Client: The site on DNA mismatch endonuclease Vsr from Acidisoma cellulosilyticum mixes hydrophobic side chains with charges of both signs. How can a minibinder cover the greasy parts while satisfying the polar ones?

The target is: MAAIRTGNTKPELAVRRALHARGFRYRLHVKALPGTPDLVMPGRRVAVFVHGCFWHGCLKCDRGIRRPKENAEFWAKKLTQNQARDSRNVVDLQALGWRVVTFWECDTRSKEKLESAIDGLQTFVRV

The starting binder is: MSLRELRRTVSGVLNLLHNALLRFSPNPRGMRRIVREYERRIRSARSRRELARVLEDMADAVDLYIEQAKGLPRAVARRYRRAIEARIREVR

The two are predicted to dock like this:
């Protein structure tokens, strides 16, 4: 079984580049925070996760919704574990006073979707 | 901000709200359907006034959600409600 990638994925890099182009300042992969967010904006207390749709079970797109029939029990258990961990990380971060933003892989599939998602983030962080 | 840019921003706020609340939803298919309806309204809006109305309706929907939600989902919804309110002020 191939190891699950935990950082520097293509969706993550796309989000980072778009944020950088807009002048956002951020830190990467802060291990001291629950779940090691893909990036953080400490001055705004915002933590950002960029989730692979298959591995984290995106409910918006086919890659996350469709489940393998082969080894179905294994994959369902793996998905449940990932989702439980994701939820715990959000709870823990919010208890520490962080605002949590999630981007999905499918949010980065086109330039238009990515730019729209970043526009939403800008609105969120400014309040 | 141009109408095109405003539309994109409103869509982005809706998307992030969807991302934030979806995993807590007891009916994710229903939530996705509601979000698609708002996406359609955003795409069809021809003026800042029409987009402001969409944002106001979104705010009302979030307020209804907050009334019934508890714990983490409620706190998340409240944070996004503030983001929606800020955008409403900018559109008006």
């Amino acid at each position: 079984m191939a190891a699950i990638r935990t950082g520097n994925t293509k969706p993550e890099l796309a989000v980072r580049r778009a944020l950088h182009a807009r002048g956002f300042r951020y830190r990467l992969h802060v291990k001291a925070l629950p779940g090691t967010p893909d990036l953080v904006m400490p001055g705004r207390r915002v933590a950002v996760f960029v989730h692979g749709c298959f591995w984290h079970g995106c409910l918006k797109c086919d890659r996350g919704i469709r489940r393998p029939k082969e080894n179905a029990e294994f994959w369902a258990k793996k998905l449940t574990q990932n989702q439980a961990r994701d939820s715990r990380n959000v709870v823990d971060l919010q208890a520490l006073g962080w605002r949590v933003v999630t981007f999905w892989e499918c949010d980065t599939r086109s330039k238009e979707k990515l730019e729209s998602a970043i526009d939403g983030l800008q609105t969120f962080v400014r309040v | 901000m141009s109408l095109r840019e405003l539309r994109r921003t409103v869509s982005g706020v809706l998307n992030l709200l969807h991302n934030a609340l979806l995993r807590f939803s007891p009916n994710p298919r229903g939530m996705r359907r509601i979000v698609r309806e708002y996406e359609r309204r955003i795409r069809s809006a021809r003026s800042r006034r029409e987009l402001a109305r969409v944002l106001e309706d979104m705010a009302d929907a979030v307020d209804l959600y907050i009334e019934q939600a508890k714990g983490l989902p409620r706190a998340v919804a409240r944070r996004y409600r503030r983001a929606i309110e800020a955008r409403i002020r900018e559109v008006r």

Consultant: Structures and outcomes here are computed predictions, not measurements. Each step mutates the best binder so far, the incumbent, and is compared with it.

Client: What do N19->Y and L22->W do?

Consultant: The modelled interface deteriorates. In the binder's helix 1, N19 hydrogen-bonds to target K60, D107 and the T102 backbone, while L22 rests on target L59. The aromatics may be too bulky, but no reliable pose emerges to show it.

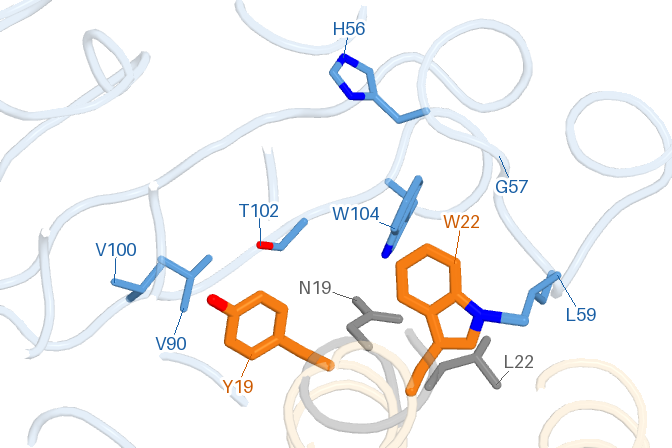
N19->Y and L22->W near target L59, T102 and W104, with old side chains gray, new ones orange and target residues blue. Dashes in these pictures mark polar contacts in a single prediction; the text goes by what most predictions agree on, which may be fewer bonds.

Client: And L16->R with R79->I?

Consultant: A weaker binder is expected. L16 sits against target V101, F103, G120 and L121, a nonpolar patch probably unsuited to a charge. Removing R79's like-charge pairing with target R99 does not rescue the variant, whose placement is uncertain.

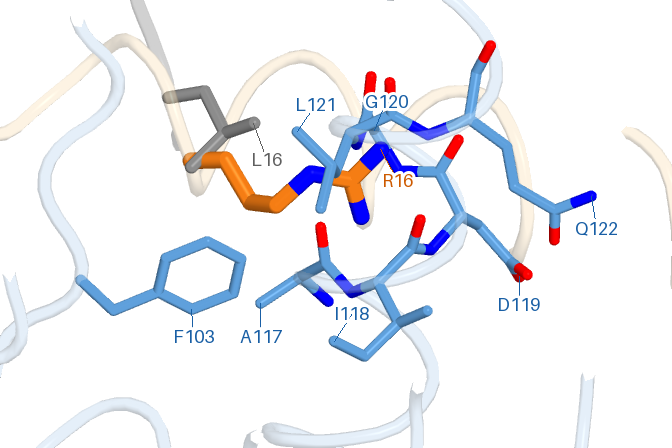
L16->R overlaid on the earlier pose, near target F103, G120 and L121.

Client: What about R74->P?

Consultant: The modelled interface deteriorates. R74 has no lasting target contact, so contacts cannot explain why the pose becomes doubtful. Proline may distort helix 4.

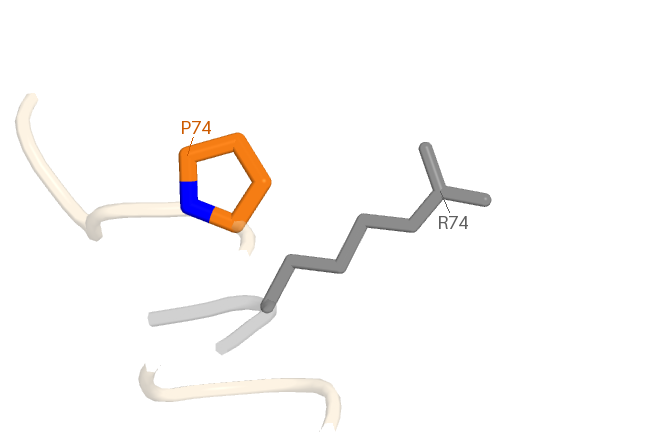
R74->P, with no target residue close enough to draw.

Client: How do R36->Q and R87->Q fare?

Consultant: This is expected to be a much stronger binder, and it becomes the incumbent. Position 36 has no steady contact either way, and R87's hydrogen bond to target T123 fades to a light touch. The pose shifts, with binder N19 bonding to the backbone of target L59 instead of to K60. Reduced positive charge might help, but the contacts offer no clear explanation, and neither mutation can take sole credit.

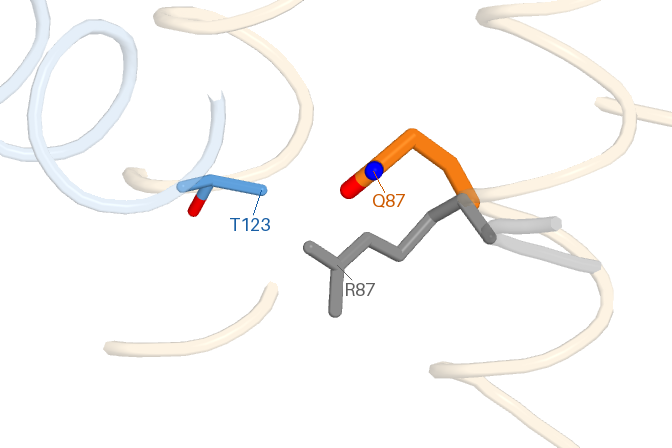
R87->Q near target T123, with the old binder overlaid on the new pose.

Client: And E5->D with H18->F?

Consultant: The modelled interface deteriorates. Position 5 still grazes target D119, and position 18 still lies against target K60. The pose shifts and binder N19 returns to bonding with that lysine, but the cause of the decline is unclear.

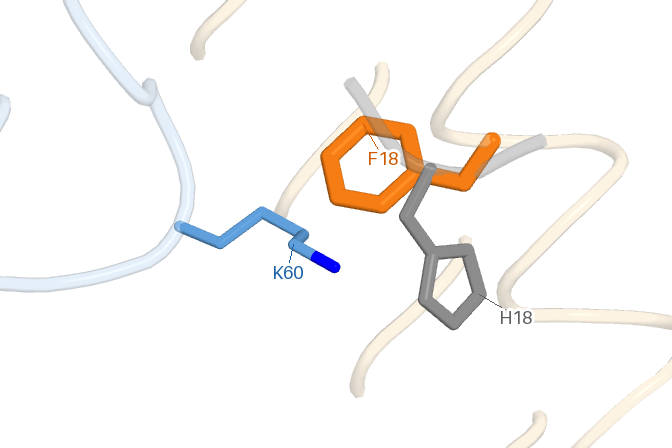
H18->F beside target K60.

Client: What comes of R8->K and V13->Q?

Consultant: A much weaker binder is expected, with no dependable pose. R8 forms a salt bridge with target D119 and lies along E115 and S116, while V13 meets target T123. Lysine keeps the charge but lacks arginine's broad hydrogen-bonding head, and glutamine adds length and polarity. Either could be responsible.

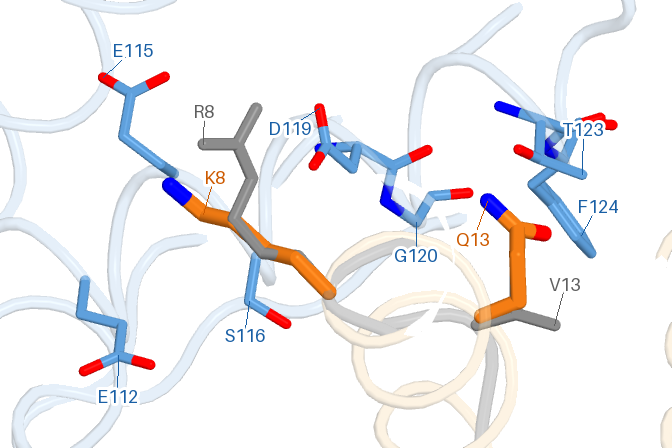
R8->K and V13->Q overlaid on the earlier pose, near target S116, D119 and T123.

Client: And V13->F with N19->Y?

Consultant: The modelled interface deteriorates sharply. In the incumbent, V13 touches target T123, and N19 fits among target C58, K60 and W104. Large rings plausibly crowd these spots, though the variant cannot be placed reliably.

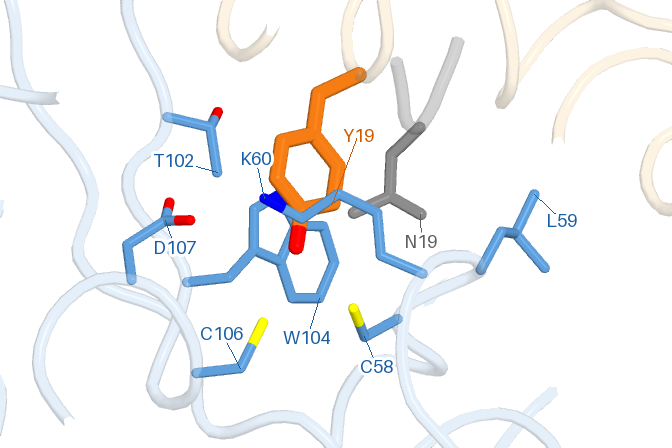
N19->Y among target C58, K60 and W104.

Client: Suppose the step is R8->K with R32->K?

Consultant: It is expected to be a far weaker binder. R8's salt bridge to target D119 and R32's contact with target I65 give way to an uncertain pose. Since charge is conserved, arginine's shape or reach seems to matter in at least one place.

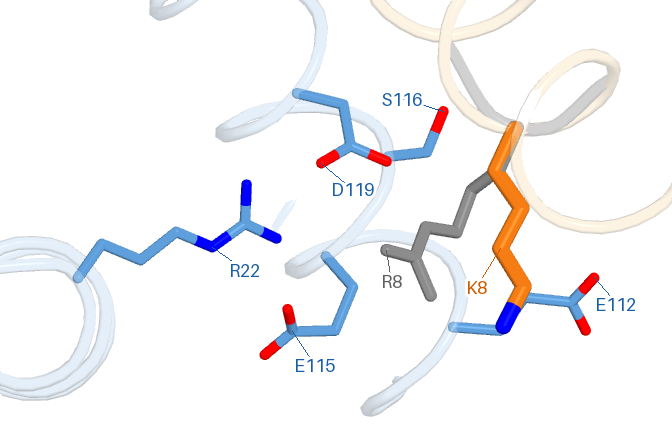
R8->K overlaid on the earlier pose, near target E115, S116 and D119.

Client: What about N15->D and R79->K?

Consultant: The modelled interface deteriorates greatly, leaving no trustworthy pose. N15 hydrogen-bonds to target K60 and D107, whereas R79 only brushes target F124. Repulsion between the new aspartate and target D107 is a likely cause, though it is not isolated.

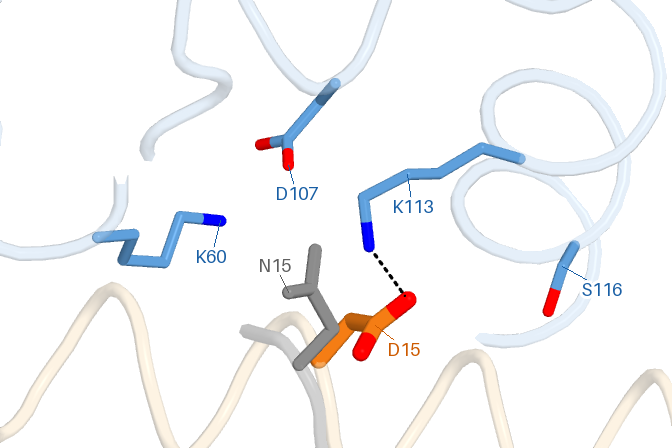
N15->D near target K60 and D107.

Client: And T9->L with N19->Y?

Consultant: This pair is expected to give a much weaker binder, and its placement is unresolved. T9 lies against target D119, and N19 bonds to the backbone of target L59. Every variant with Y19 has lost ground, suggesting a poor fit, although each carries another mutation.

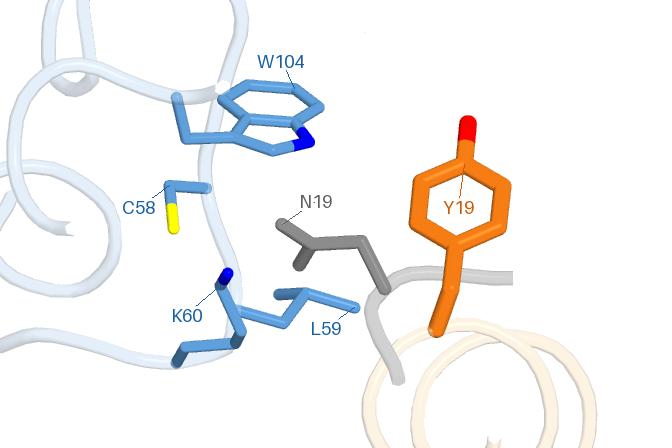
N19->Y overlaid on the earlier pose, near target L59, K60 and W104.

Client: What does A20->V do alone?

Consultant: The modelled interface deteriorates severely. Alanine has no persistent contact, while valine skims target V100 and T102. Neighbouring binder N19 loses its packing on target C58 and K60 and its bond to L59. The branched side chain may nudge helix 1 out of position.

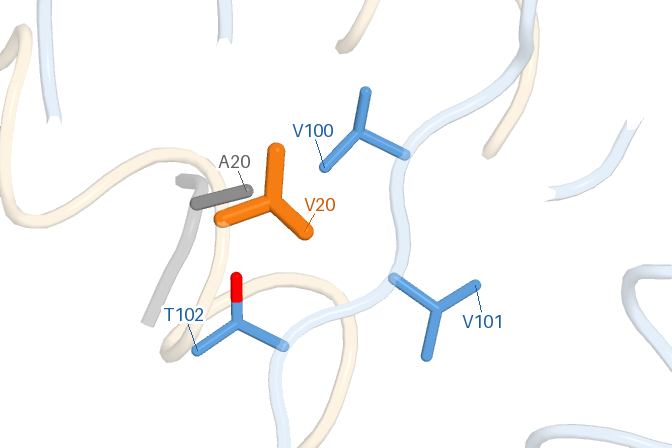
A20->V near target V100 and T102, with the old binder overlaid on the new pose.

Client: And R23->Q?

Consultant: The modelled interface improves, making this the incumbent. Arginine grazes several target residues, including H56, L59 and W104; glutamine only brushes target S87. Elsewhere, binder L16 regains target V101 and L121, and binder N19 trades its bond to target L59 for one to K60. A shorter, neutral side chain may let the helix settle better.

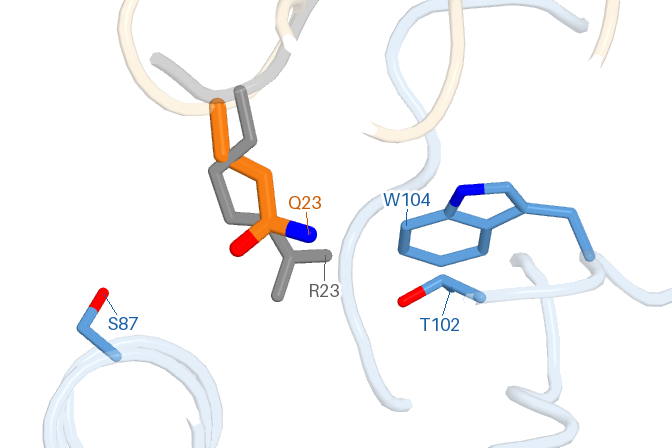
R23->Q near target S87 and W104, with the old binder overlaid on the new pose.

Client: What happens with G12->A?

Consultant: A far weaker binder is expected, and no convincing pose emerges. G12, in helix 1, comes close enough to make a backbone hydrogen bond to target S116. There is probably no room there for even an added methyl group.

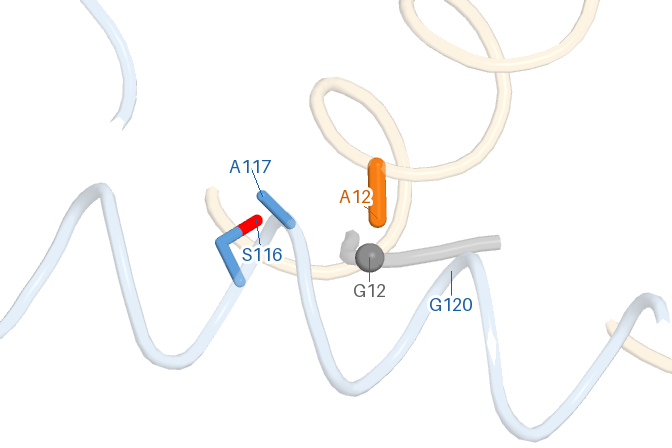
G12->A near target S116, A117 and G120.

Client: How about H18->L with R82->I?

Consultant: The modelled interface is essentially unchanged, so the incumbent stays. Position 18 still meets target K60, and position 82 still meets target V127. Nonpolar side chains can apparently supply this packing too.

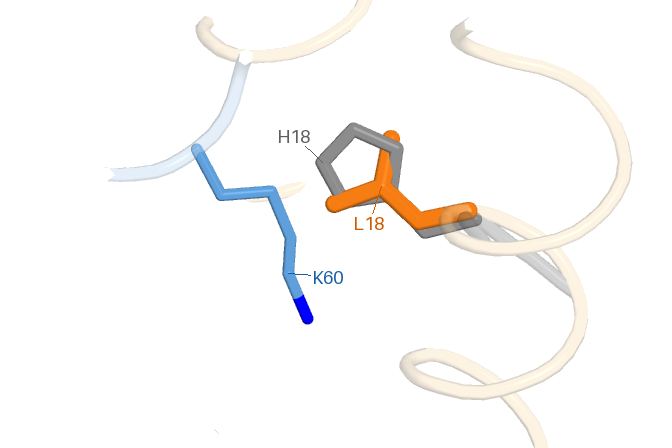
H18->L beside target K60.

Client: And R8->K with L16->I?

Consultant: This is expected to be a much weaker binder, with its position in doubt. R8 pairs with target D119, and L16 nestles against target V101, F103, G120 and L121. Both mutations preserve chemical class, so shape is the likely issue. Isoleucine branches nearer the backbone, but the lysine, present in two earlier large losses, could suffice.

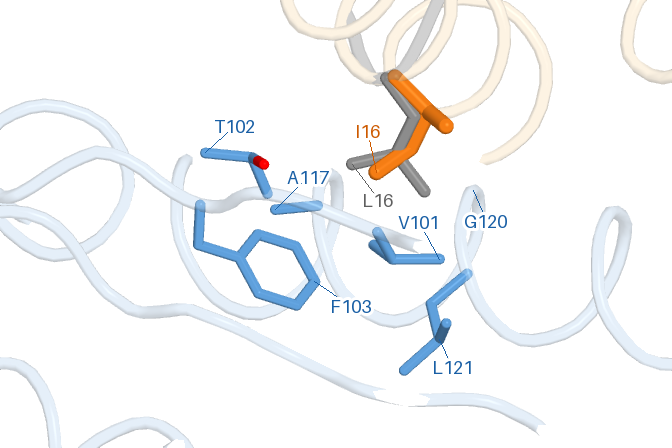
L16->I near target V101, F103, G120 and L121.

Client: What do H18->F and R79->L give?

Consultant: The modelled interface deteriorates. Position 18 stays against target K60, but binder N15 loses its bond to that lysine. In helix 4, leucine removes the like-charge pairing with target R99, yet gives up R79's packing on target R99 and F124. That loss may matter, though F18 also appears in an earlier decline.

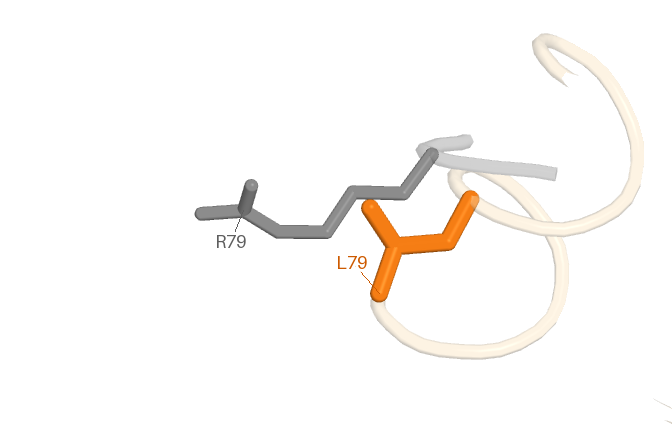
R79->L, with the old binder overlaid on the new pose and no target residue close enough to draw.

Client: And N15->L with L22->R?

Consultant: The modelled interface deteriorates steeply. Position 15 trades hydrogen bonds to target K60 and D107 for packing on target D107, K113 and A117, and covering charges without bonding to them is probably costly. Position 22 moves from target L59 and K60 to C58 and W104, which may also contribute.

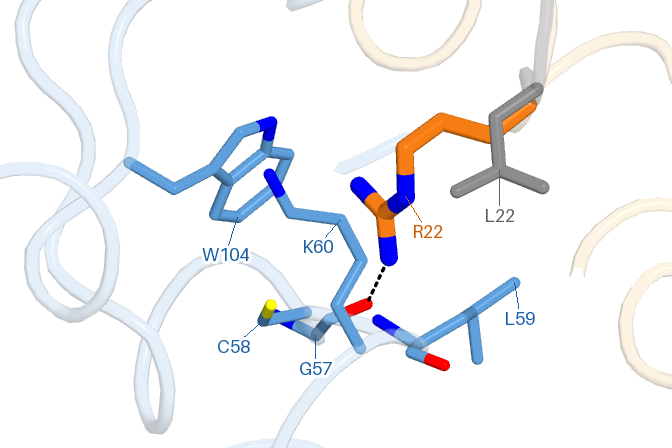
L22->R near target C58, L59, K60 and W104.

Client: How do L16->F and R82->Y fare?

Consultant: A much weaker binder is expected, and the pose is unreliable. L16 occupies the nonpolar patch around target V101 and G120, and R82 leans on target V127. Phenylalanine may overfill that patch, although the tyrosine could share the blame.

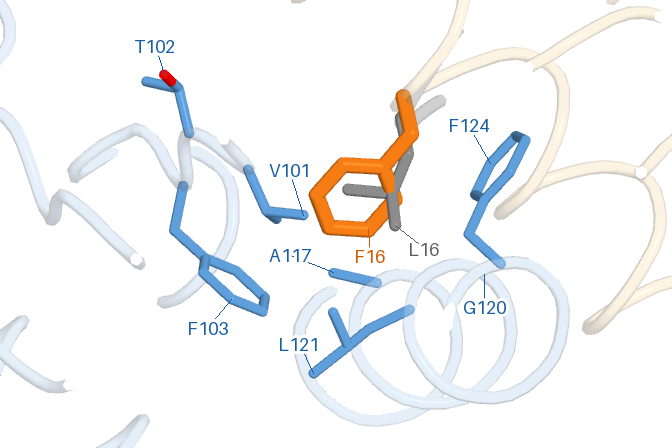
L16->F near target V101, F103, G120 and F124.

Client: What about L22->P with V62->I?

Consultant: This is expected to be a stronger binder, and it becomes the incumbent. Proline keeps contact with target L59 but not K60, while position 62, in helix 3, has no lasting target contact either way. Binder Q23 gains packing on target V90 and a hydrogen bond to Q94, and binder L16 trades target L121 for F124. Proline may reshape the end of helix 1, or isoleucine may adjust the binder's own packing; their effects are not separated.

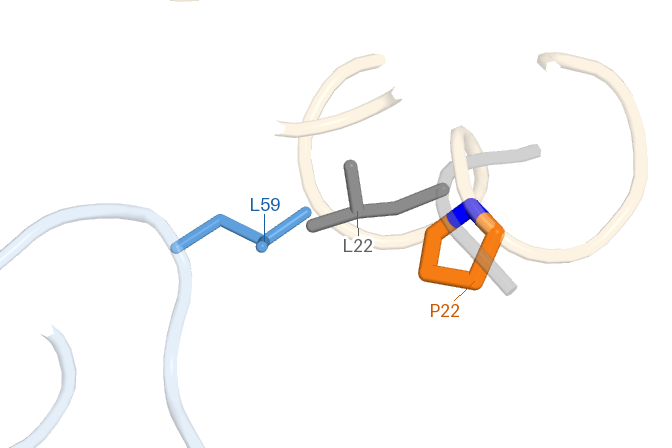
L22->P beside target L59, with the old binder overlaid on the new pose.

Client: Which design is best overall?

Consultant: This incumbent, carrying L22->P, R23->Q, R36->Q, V62->I and R87->Q. It is expected to be a much stronger binder than the start, and its interface is confidently predicted.

Its sequence is: MSLRELRRTVSGVLNLLHNALPQFSPNPRGMRRIVQEYERRIRSARSRRELARVLEDMADAIDLYIEQAKGLPRAVARRYRRAIEAQIREVR

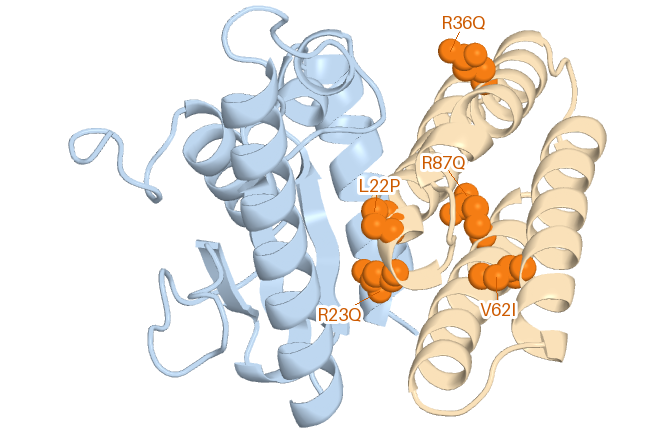
The whole final complex, with the target pale blue, the binder pale orange and side chains that differ from the start as orange spheres.

Client: So what does this target want from a binder?

Consultant: The predictions favor a closely fitted helix 1. It offers arginine at 8 for target D119, glycine at 12 against target S116, leucine at 16 for the nonpolar patch, and asparagines at 15 and 19 for target K60 and D107. Small alanine suits position 20, and neutral glutamine suits 23. Proline at 22 covers target L59, while binder R79, Y80 and A83 in helix 4 meet target F124.

The predictions argue against added bulk at 12 and 20. Less certainly, because those mutations come in pairs, they also disfavor lysine at 8, tyrosine at 19, phenylalanine at 18, and the replacements tried at 13, 15 and 16.